The binder covers a patch of helices and the adjoining C-terminal tail on a putative bifunctional riboflavin kinase/FMN adenylyltransferase from Geobacillus thermodenitrificans.

Target sequence: MKVHEANQGLTLPGSVVAIGAFDGVHQGHQAVLRQAVERSRQLGVESVAYTIDPPPRCRFQGSRMLTTLQEKLDRFAVLGLNHAVVAHFDERYAARRVDAFIRELTALNPREVIVGQDFRFGRNREGDVALLRRHFPVRIVQTVCCADGQRISSTRIRELIERGEWEQSTVLLGWPLSS

Starting design, a helical minibinder of 83 residues: NPKTREERLVEKGREEMSKARREMYALAMEARFKGKNNKEVMKVFNKLRKVFRKIEESKDYEEIKKLLAEARELLKELRELLQ

Predicted starting complex, target first:
């Protein structure tokens, strides 16, 4: 897997791009990322994980990161991603207009863009799936639940870790906890 | 300011750690798929996590080499447990 900074202007002849914060790369995130790998193979193009570091909730709300950036990248590599594009998330990035993000994606020449159900982007979260679909083919991956029917989320995994519920957090996460 | 020889060796050691951690993540996926994520397997994963943390904290390449050797033995133990 090759790792790129978002501002370095990676250009591809074709791709399938999965987009998200992917904090922890939990089983819900794995569903999105696996779809990108599977679709890229079917279409004969490369797979890309477009991710932000740190995650917005960690930057704005002080939430603990579930992984370091390098741990997240190692998890992408094991899932079979060809590329990771890392955007540094700060106040400048959060203030970006939606067209700046669309231009970055356009350089990747995406044959499909794969996102989770609640995907938002751009300044004040102005960008949504409908706006993204004006520019690219978009596939939505549905919310993943664990065996007990509860939704898998980074927030819930963080809460379990804070309570010392290590075994339960590992079940939702699908990986060993961070070093 | 150019990196020292020791700093370059430590970076190389951390790259080898990333390869070992990727193997651990692949084995974690396999354990889940096979339904073999039991207490014995989890204990070895926890030992690996501690070894990786020690590598990340170290600035001594000889210590990192020793810790990488320990990580490789723990990975071998995981592979045997998952057969």
């Amino acid at each position: 897997m090759k790792v790129h900074e978002a501002n370095q202007g990676l250009t591809l002849p074709g791709s399938v791009v999965a987009i998200g914060a992917f904090d922890g790369v939990h089983q819900g995130h794995q569903a999105v990322l696996r779809q990108a790998v599977e679709r890229s193979r079917q279409l004969g193009v490369e797979s890309v994980a477009y991710t932000i570091d740190p995650p917005p909730r960690c930057r704005f709300q002080g939430s603990r990161m579930l992984t370091t950036l390098q741990e997240k990248l190692d998890r992408f590599a094991v899932l079979g991603l060809n590329h990771a594009v890392v955007a540094h998330f700060d106040e400048r990035y959060a203030a970006r207009r939606v067209d700046a993000f669309i231009r970055e994606l356009t350089a990747l020449n995406p044959r499909e863009v794969i996102v989770g159900q609640d995907f938002r982007f751009g300044r004040n979260r102005e960008g949504d799936v409908a706006l993204l679909r004006r520019h690219f083919p978009v596939r939505i991956v549905q919310t993943v639940c664990c065996a007990d029917g509860q939704r898998i989320s980074s927030t819930r995994i963080r809460e379990l870790i804070e309570r010392g519920e290590w075994e339960q957090s590992t079940v939702l996460l699908g990986w060993p906890l961070s070093s | 300011n150019p990196k020292t020889r020791e700093e370059r060796l430590v970076e190389k050691g951390r790259e080898e750690m990333s390869k070992a951690r990727r193997e651990m993540y692949a084995l974690a996926m396999e354990a889940r798929f096979k339904g073999k994520n039991n207490k014995e397997v989890m204990k070895v994963f926890n030992k690996l996590r501690k070894v990786f943390r020690k590598i990340e904290e170290s600035k001594d390449y000889e210590e990192i080499k020793k810790l990488l050797a320990e990580a490789r033995e723990l990975l071998k133990e995981l592979r045997e447990l998952l057969q």

Every structure and change in binding here is computed by a model, not measured. Each step mutates the parent, meaning the best design so far, and mutated residues always belong to the binder.

Problem 1. With A26I and R32W, is predicted binding to the target tightened or loosened?

Solution. Greatly loosened, so the parent stays. In the binder's first helix, A26 grazes target V78, while R32 hydrogen-bonds to target Q30 and the G174 backbone. The variant cannot be placed reliably on the target. Either bulky replacement may fit poorly, but their effects cannot be separated.

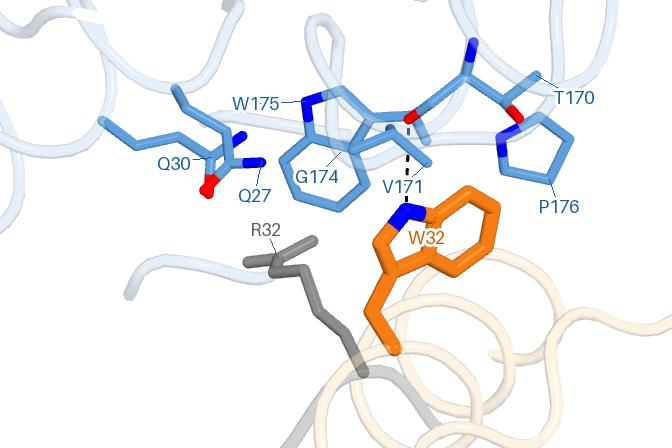
R32W, with the old side chain gray, the new one orange, and target residues including Q30 and G174 blue. Throughout, dashed lines are the polar contacts of just the one model drawn; a bond that most other predictions lack is treated as absent in the text.

Problem 2. If the E11R and R32K variant were made, would it be expected to lose grip on the target?

Solution. Yes, its predicted grip probably loosens, and neither mutation is kept. Position 11 in the first helix makes no lasting contact either way. K32 hydrogen-bonds to target Q27 in place of arginine's bonds to Q30 and G174, possibly a poor trade.

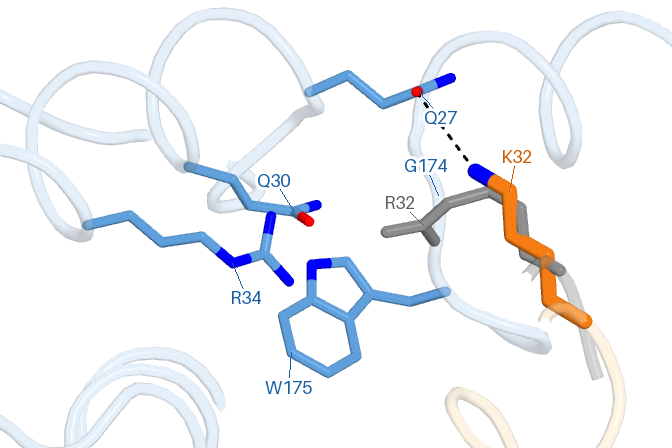
R32K beside target Q27, Q30, R34 and G174.

Problem 3. After M29L and F45Y, does the modelled binder attach better than before?

Solution. Yes, it is predicted to attach better, and both mutations carry forward. L29 in the first helix keeps methionine's contact with target W175 but drops L79. Y45 in the second helix rests against target P176, as phenylalanine does. Elsewhere, binder R32 meets target Q27 and binder E56 hydrogen-bonds to target S179. The less flexible leucine may suit the tryptophan surface, though neither mutation can be credited alone.

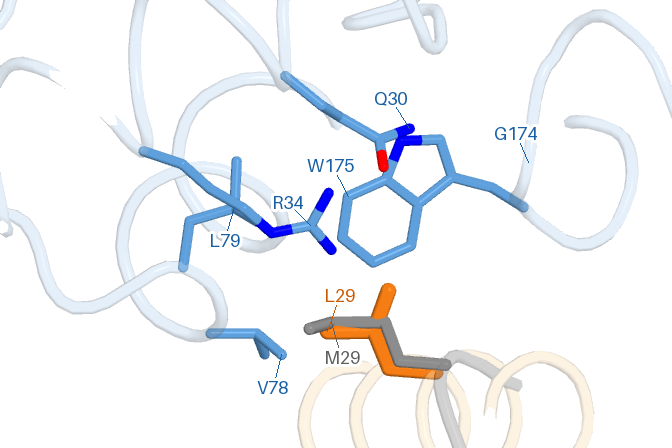
M29L near target V78, L79 and W175.

Problem 4. Does E56Y leave predicted binding better or worse than the parent's?

Solution. Neither; computed binding looks about equal, and the parent stays. E56 in the second helix hydrogen-bonds to target S179, whereas tyrosine finds no steady partner. Binder R49 gains a backbone hydrogen bond to that serine, so the lost bond may be minor or compensated.

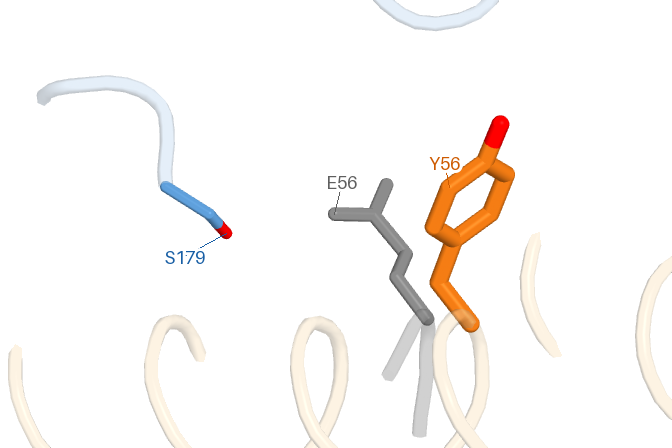
E56Y beside target S179.

Problem 5. Would the A20V and Y45L variant be predicted to bind less well than the parent?

Solution. No, about as well, and it is not kept. Position 20 in the first helix stays off the target. L45 preserves tyrosine's contact with target P176, suggesting that a nonpolar side chain can serve here without an aromatic ring.

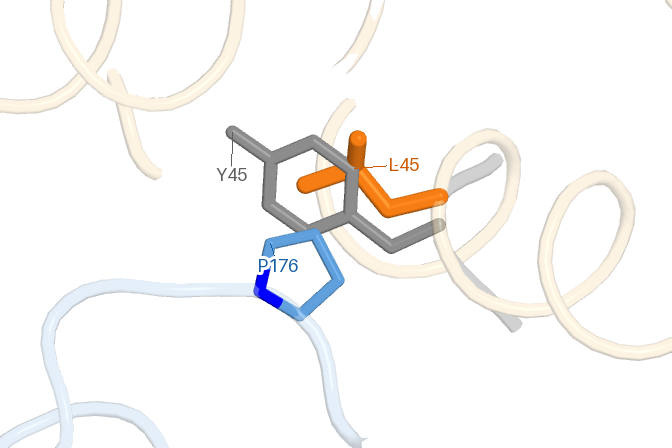
Y45L beside target P176.

Problem 6. Does the M24W variant bind more tightly or more loosely than the parent in the model?

Solution. Slightly more tightly, by prediction, so W24 is kept. Both side chains reach from the first helix to target P176, and a broad aromatic face plausibly suits the proline ring. Binder S18 also gains a hydrogen bond to target Q70, while binder M42 loses touch with target T170.

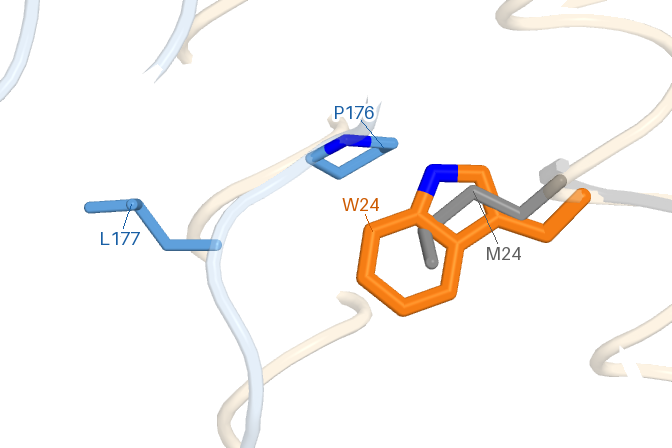
M24W near target P176 and L177.

Problem 7. With S18G and R32K, is computed binding tightened or loosened?

Solution. Loosened, by the look of it, and the parent stands. S18 in the first helix hydrogen-bonds to target Q70 and D74; glycine only brushes D74 and tends to destabilize helices. K32 again exchanges the target's G174 backbone for Q27. Either mutation could be responsible.

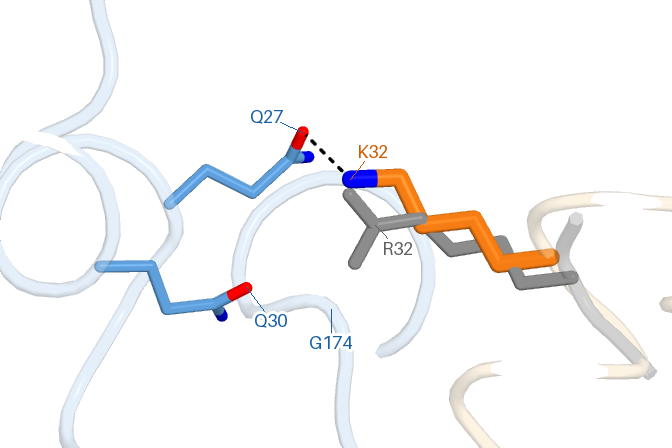
R32K near target Q27, Q30 and G174.

Problem 8. If the R21L and R22W variant were made, would it be expected to lose grip?

Solution. Yes, its predicted grip loosens sharply, and it is discarded. Both first-helix arginines form salt bridges with target D74, with R21 also lying against target E71 and R22 against A77 and V78. The variant has no dependable docking position. Removing the positive charges facing this acidic patch is a likely cause, though tryptophan's bulk may contribute.

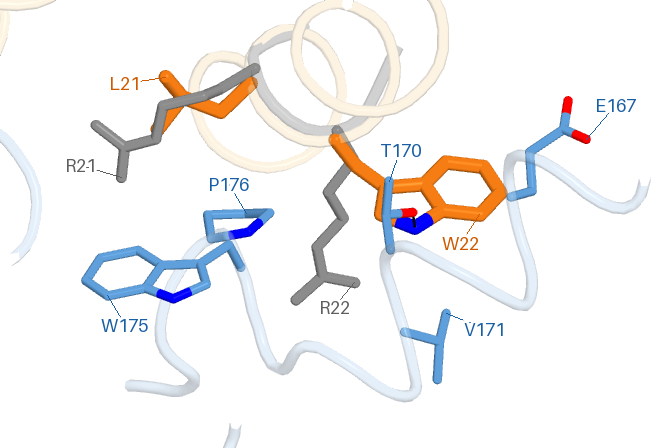
R21L and R22W, with the old binder laid onto the new pose, near target E167, T170, V171, W175 and P176.

Problem 9. After R49T, does the modelled binder attach better than before?

Solution. No, about as before, so R49 remains. From the second helix, arginine lies along target L177, S178 and S179. Threonine hydrogen-bonds to the L177 backbone and still touches S179, apparently a fair exchange.

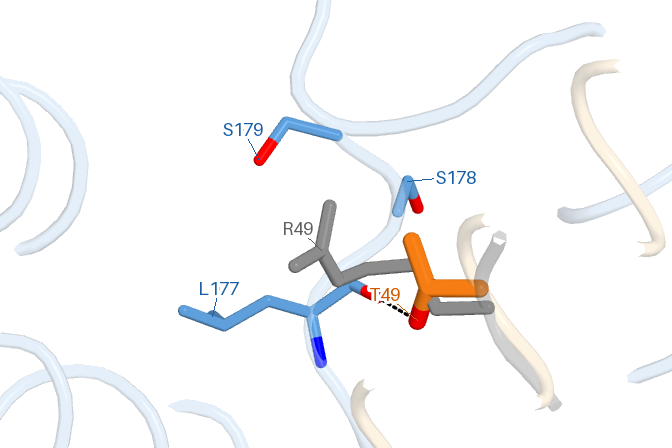
R49T alongside target L177, S178 and S179.

Problem 10. Do S18R and R32N leave predicted binding better or worse than the parent's?

Solution. Neither; it looks about equal, and the parent is retained. R18 touches target Q70 without serine's hydrogen bonds, and N32 loses arginine's bond to target G174, merely skimming the surface. New contacts may compensate: binder N37 meets target V171, binder M42 meets target W166, and binder K39 forms a salt bridge with target E167.

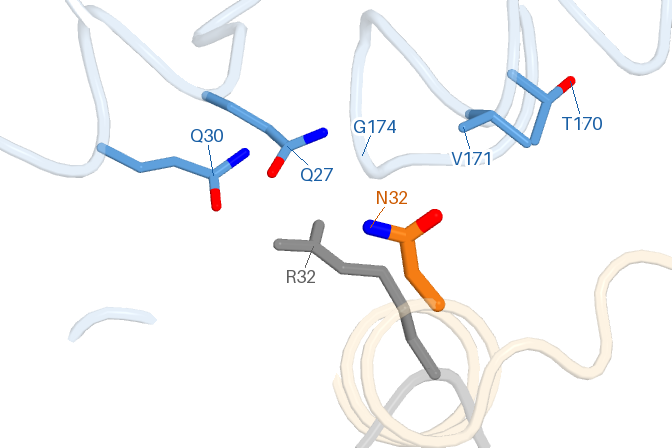
R32N near target Q27, T170, V171 and G174.

Problem 11. Would the R8E and N37I variant be expected to bind less well than the parent?

Solution. No, it is predicted to bind better, and both mutations are adopted. Position 8 in the first helix has no regular target partner before or after. In the binder's loop, N37 also lacks one, but I37 settles against target T170 and V171. Binder M42 additionally engages target W166, E167 and T170. Broader nonpolar contact is the likelier explanation, although a charge effect from R8E cannot be excluded.

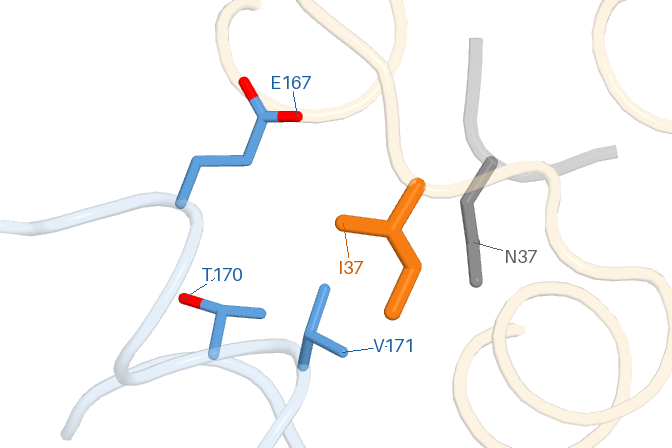
N37I beside target E167, T170 and V171.

Problem 12. Does the R22K and L29M variant bind more tightly or more loosely than the parent in the model?

Solution. More loosely, by prediction, so it is dropped. K22 still touches target D74 and V78 but loses the salt bridge and the A77 contact, suggesting that positive charge alone cannot replace arginine's forked tip. M29 regains target L79 alongside W175. That added contact does not rescue the pair, and the reversion may itself cost something.

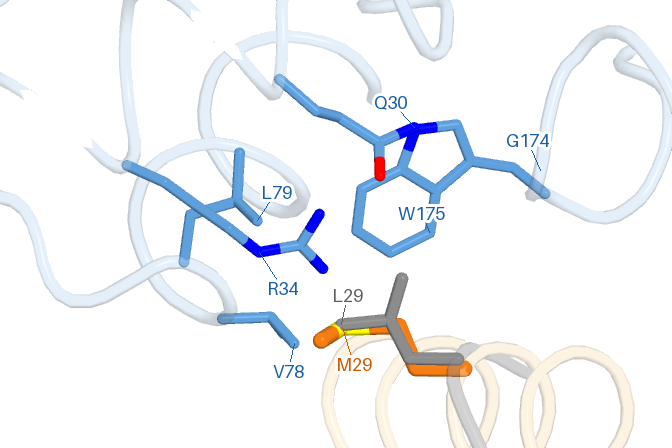
L29M near target V78, L79 and W175.

Problem 13. With R14K and R79E, is predicted binding tightened or loosened?

Solution. Seemingly neither, and the parent stays. These positions, in the binder's first and third helices, make no persistent target contact in either form, which fits the outcome.

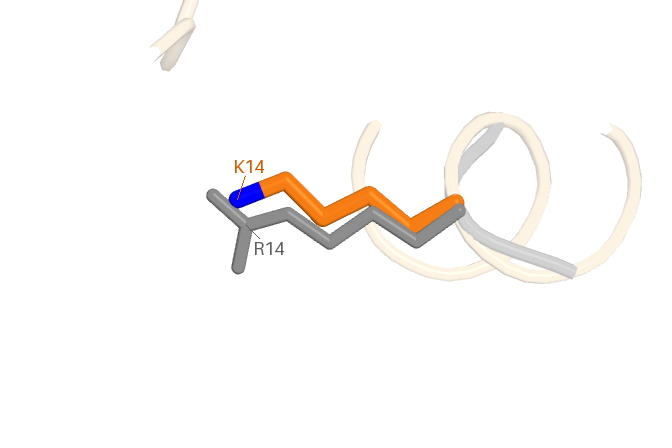
R14K, with no target residue close enough to draw.

Problem 14. If the E6S variant were made, would it be expected to lose grip?

Solution. No, its predicted grip stays about the same, and E6 is retained. Neither side chain engages the target from this early position in the first helix. Binder I37 slips away from target T170 without evident cost.

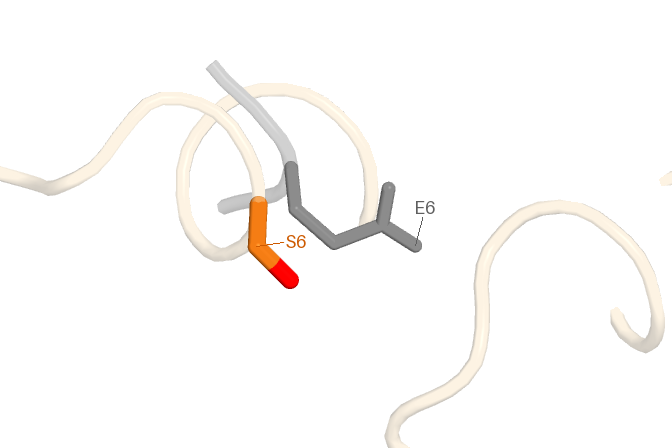
E6S, with no target residue within drawing range.

Problem 15. After M42A and E56P, does the modelled binder attach better than before?

Solution. No, about as before, and neither mutation is kept. In the second helix, alanine gives up methionine's contacts with target W166, E167 and T170, and proline loses glutamate's faint touch on target S179. Binder I37 also leaves target T170 and V171. Binder R32 gains hydrogen bonds to target Q30 and G174, but the contacts do not fully explain why so much loss is tolerated.

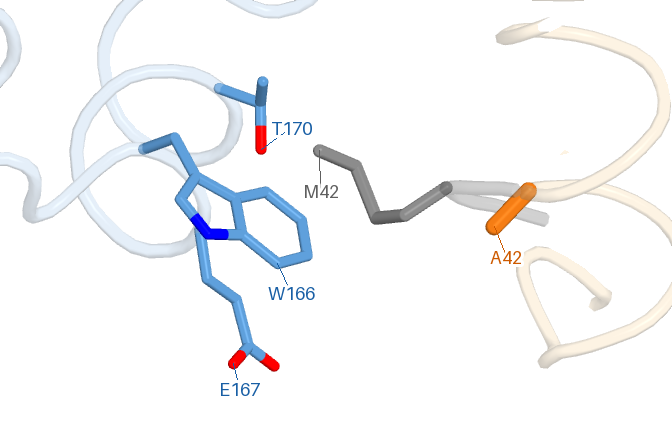
M42A near target W166, E167 and T170.

Problem 16. Do A20V and E56S leave predicted binding better or worse than the parent's?

Solution. Slightly better, and both carry forward. Position 20 remains out of contact, and S56 gives up glutamate's glancing contact with target S179. Binder R53 gains a hydrogen bond to that serine's backbone. This may help, but a similar bond appears in step 9 without benefit, so the cause is uncertain.

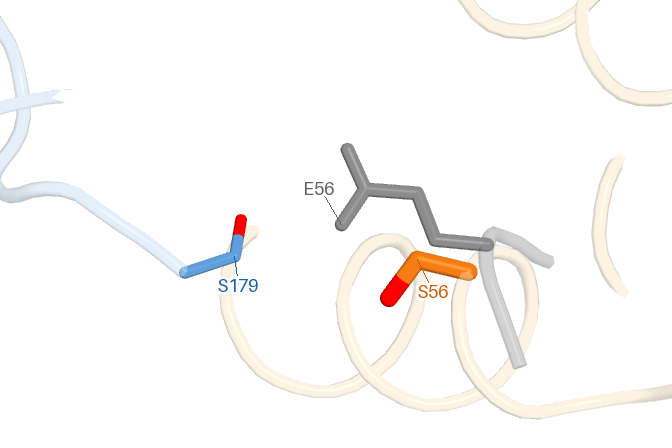
E56S near target S179.

Problem 17. Would the R32S and R53Q variant be predicted to bind less well than the parent?

Solution. No, about as well, and the parent stands. S32 keeps contact with target G174 but loses the hydrogen bond to Q27. Q53 in the second helix stays against target S179 without bonding to its backbone. Neither arginine appears essential.

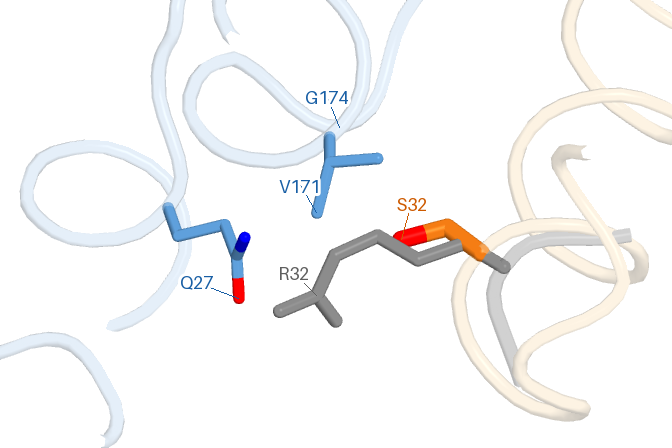
R32S near target Q27, V171 and G174.

The best design comes from step 16 and is predicted to bind far better than the start, with a confidently modelled interface. It carries R8E, A20V, M24W, M29L, N37I, F45Y and E56S.

Final sequence: NPKTREEELVEKGREEMSKVRREWYALALEARFKGKINKEVMKVYNKLRKVFRKISESKDYEEIKKLLAEARELLKELRELLQ

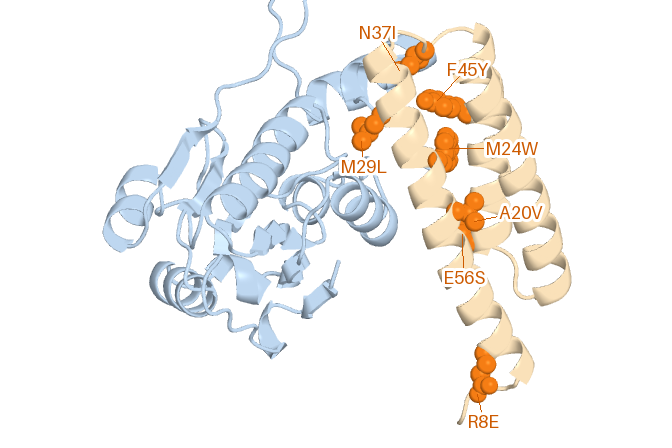
The whole final complex, with the target pale blue, the binder pale orange and side chains that differ from the start as orange spheres.

The predictions favor arginines at binder positions 21 and 22 facing target D74, with S18 hydrogen-bonding to target Q70 nearby. They also favor nonpolar cover for target W175 and P176, supplied by binder W24, A28, L29 and Y45, although leucine seems acceptable at 45. Binder Y25 spans both patches and hydrogen-bonds to target R75, but neither it nor A28 is tested by mutation. A hydrophobic I37 against target T170 and V171 appears useful, even though its contacts and those of binder M42 can be lost when others form.

Binder positions 49, 53 and 56, near the target's tail, tolerate varied side chains, and position 32 accepts arginine, asparagine or serine. The predictions argue against replacing the arginine pair with hydrophobic residues. They also suggest caution with binder G18, K22, I26, M29, K32 and W32, bearing in mind that each fares worse as one of a pair of mutations.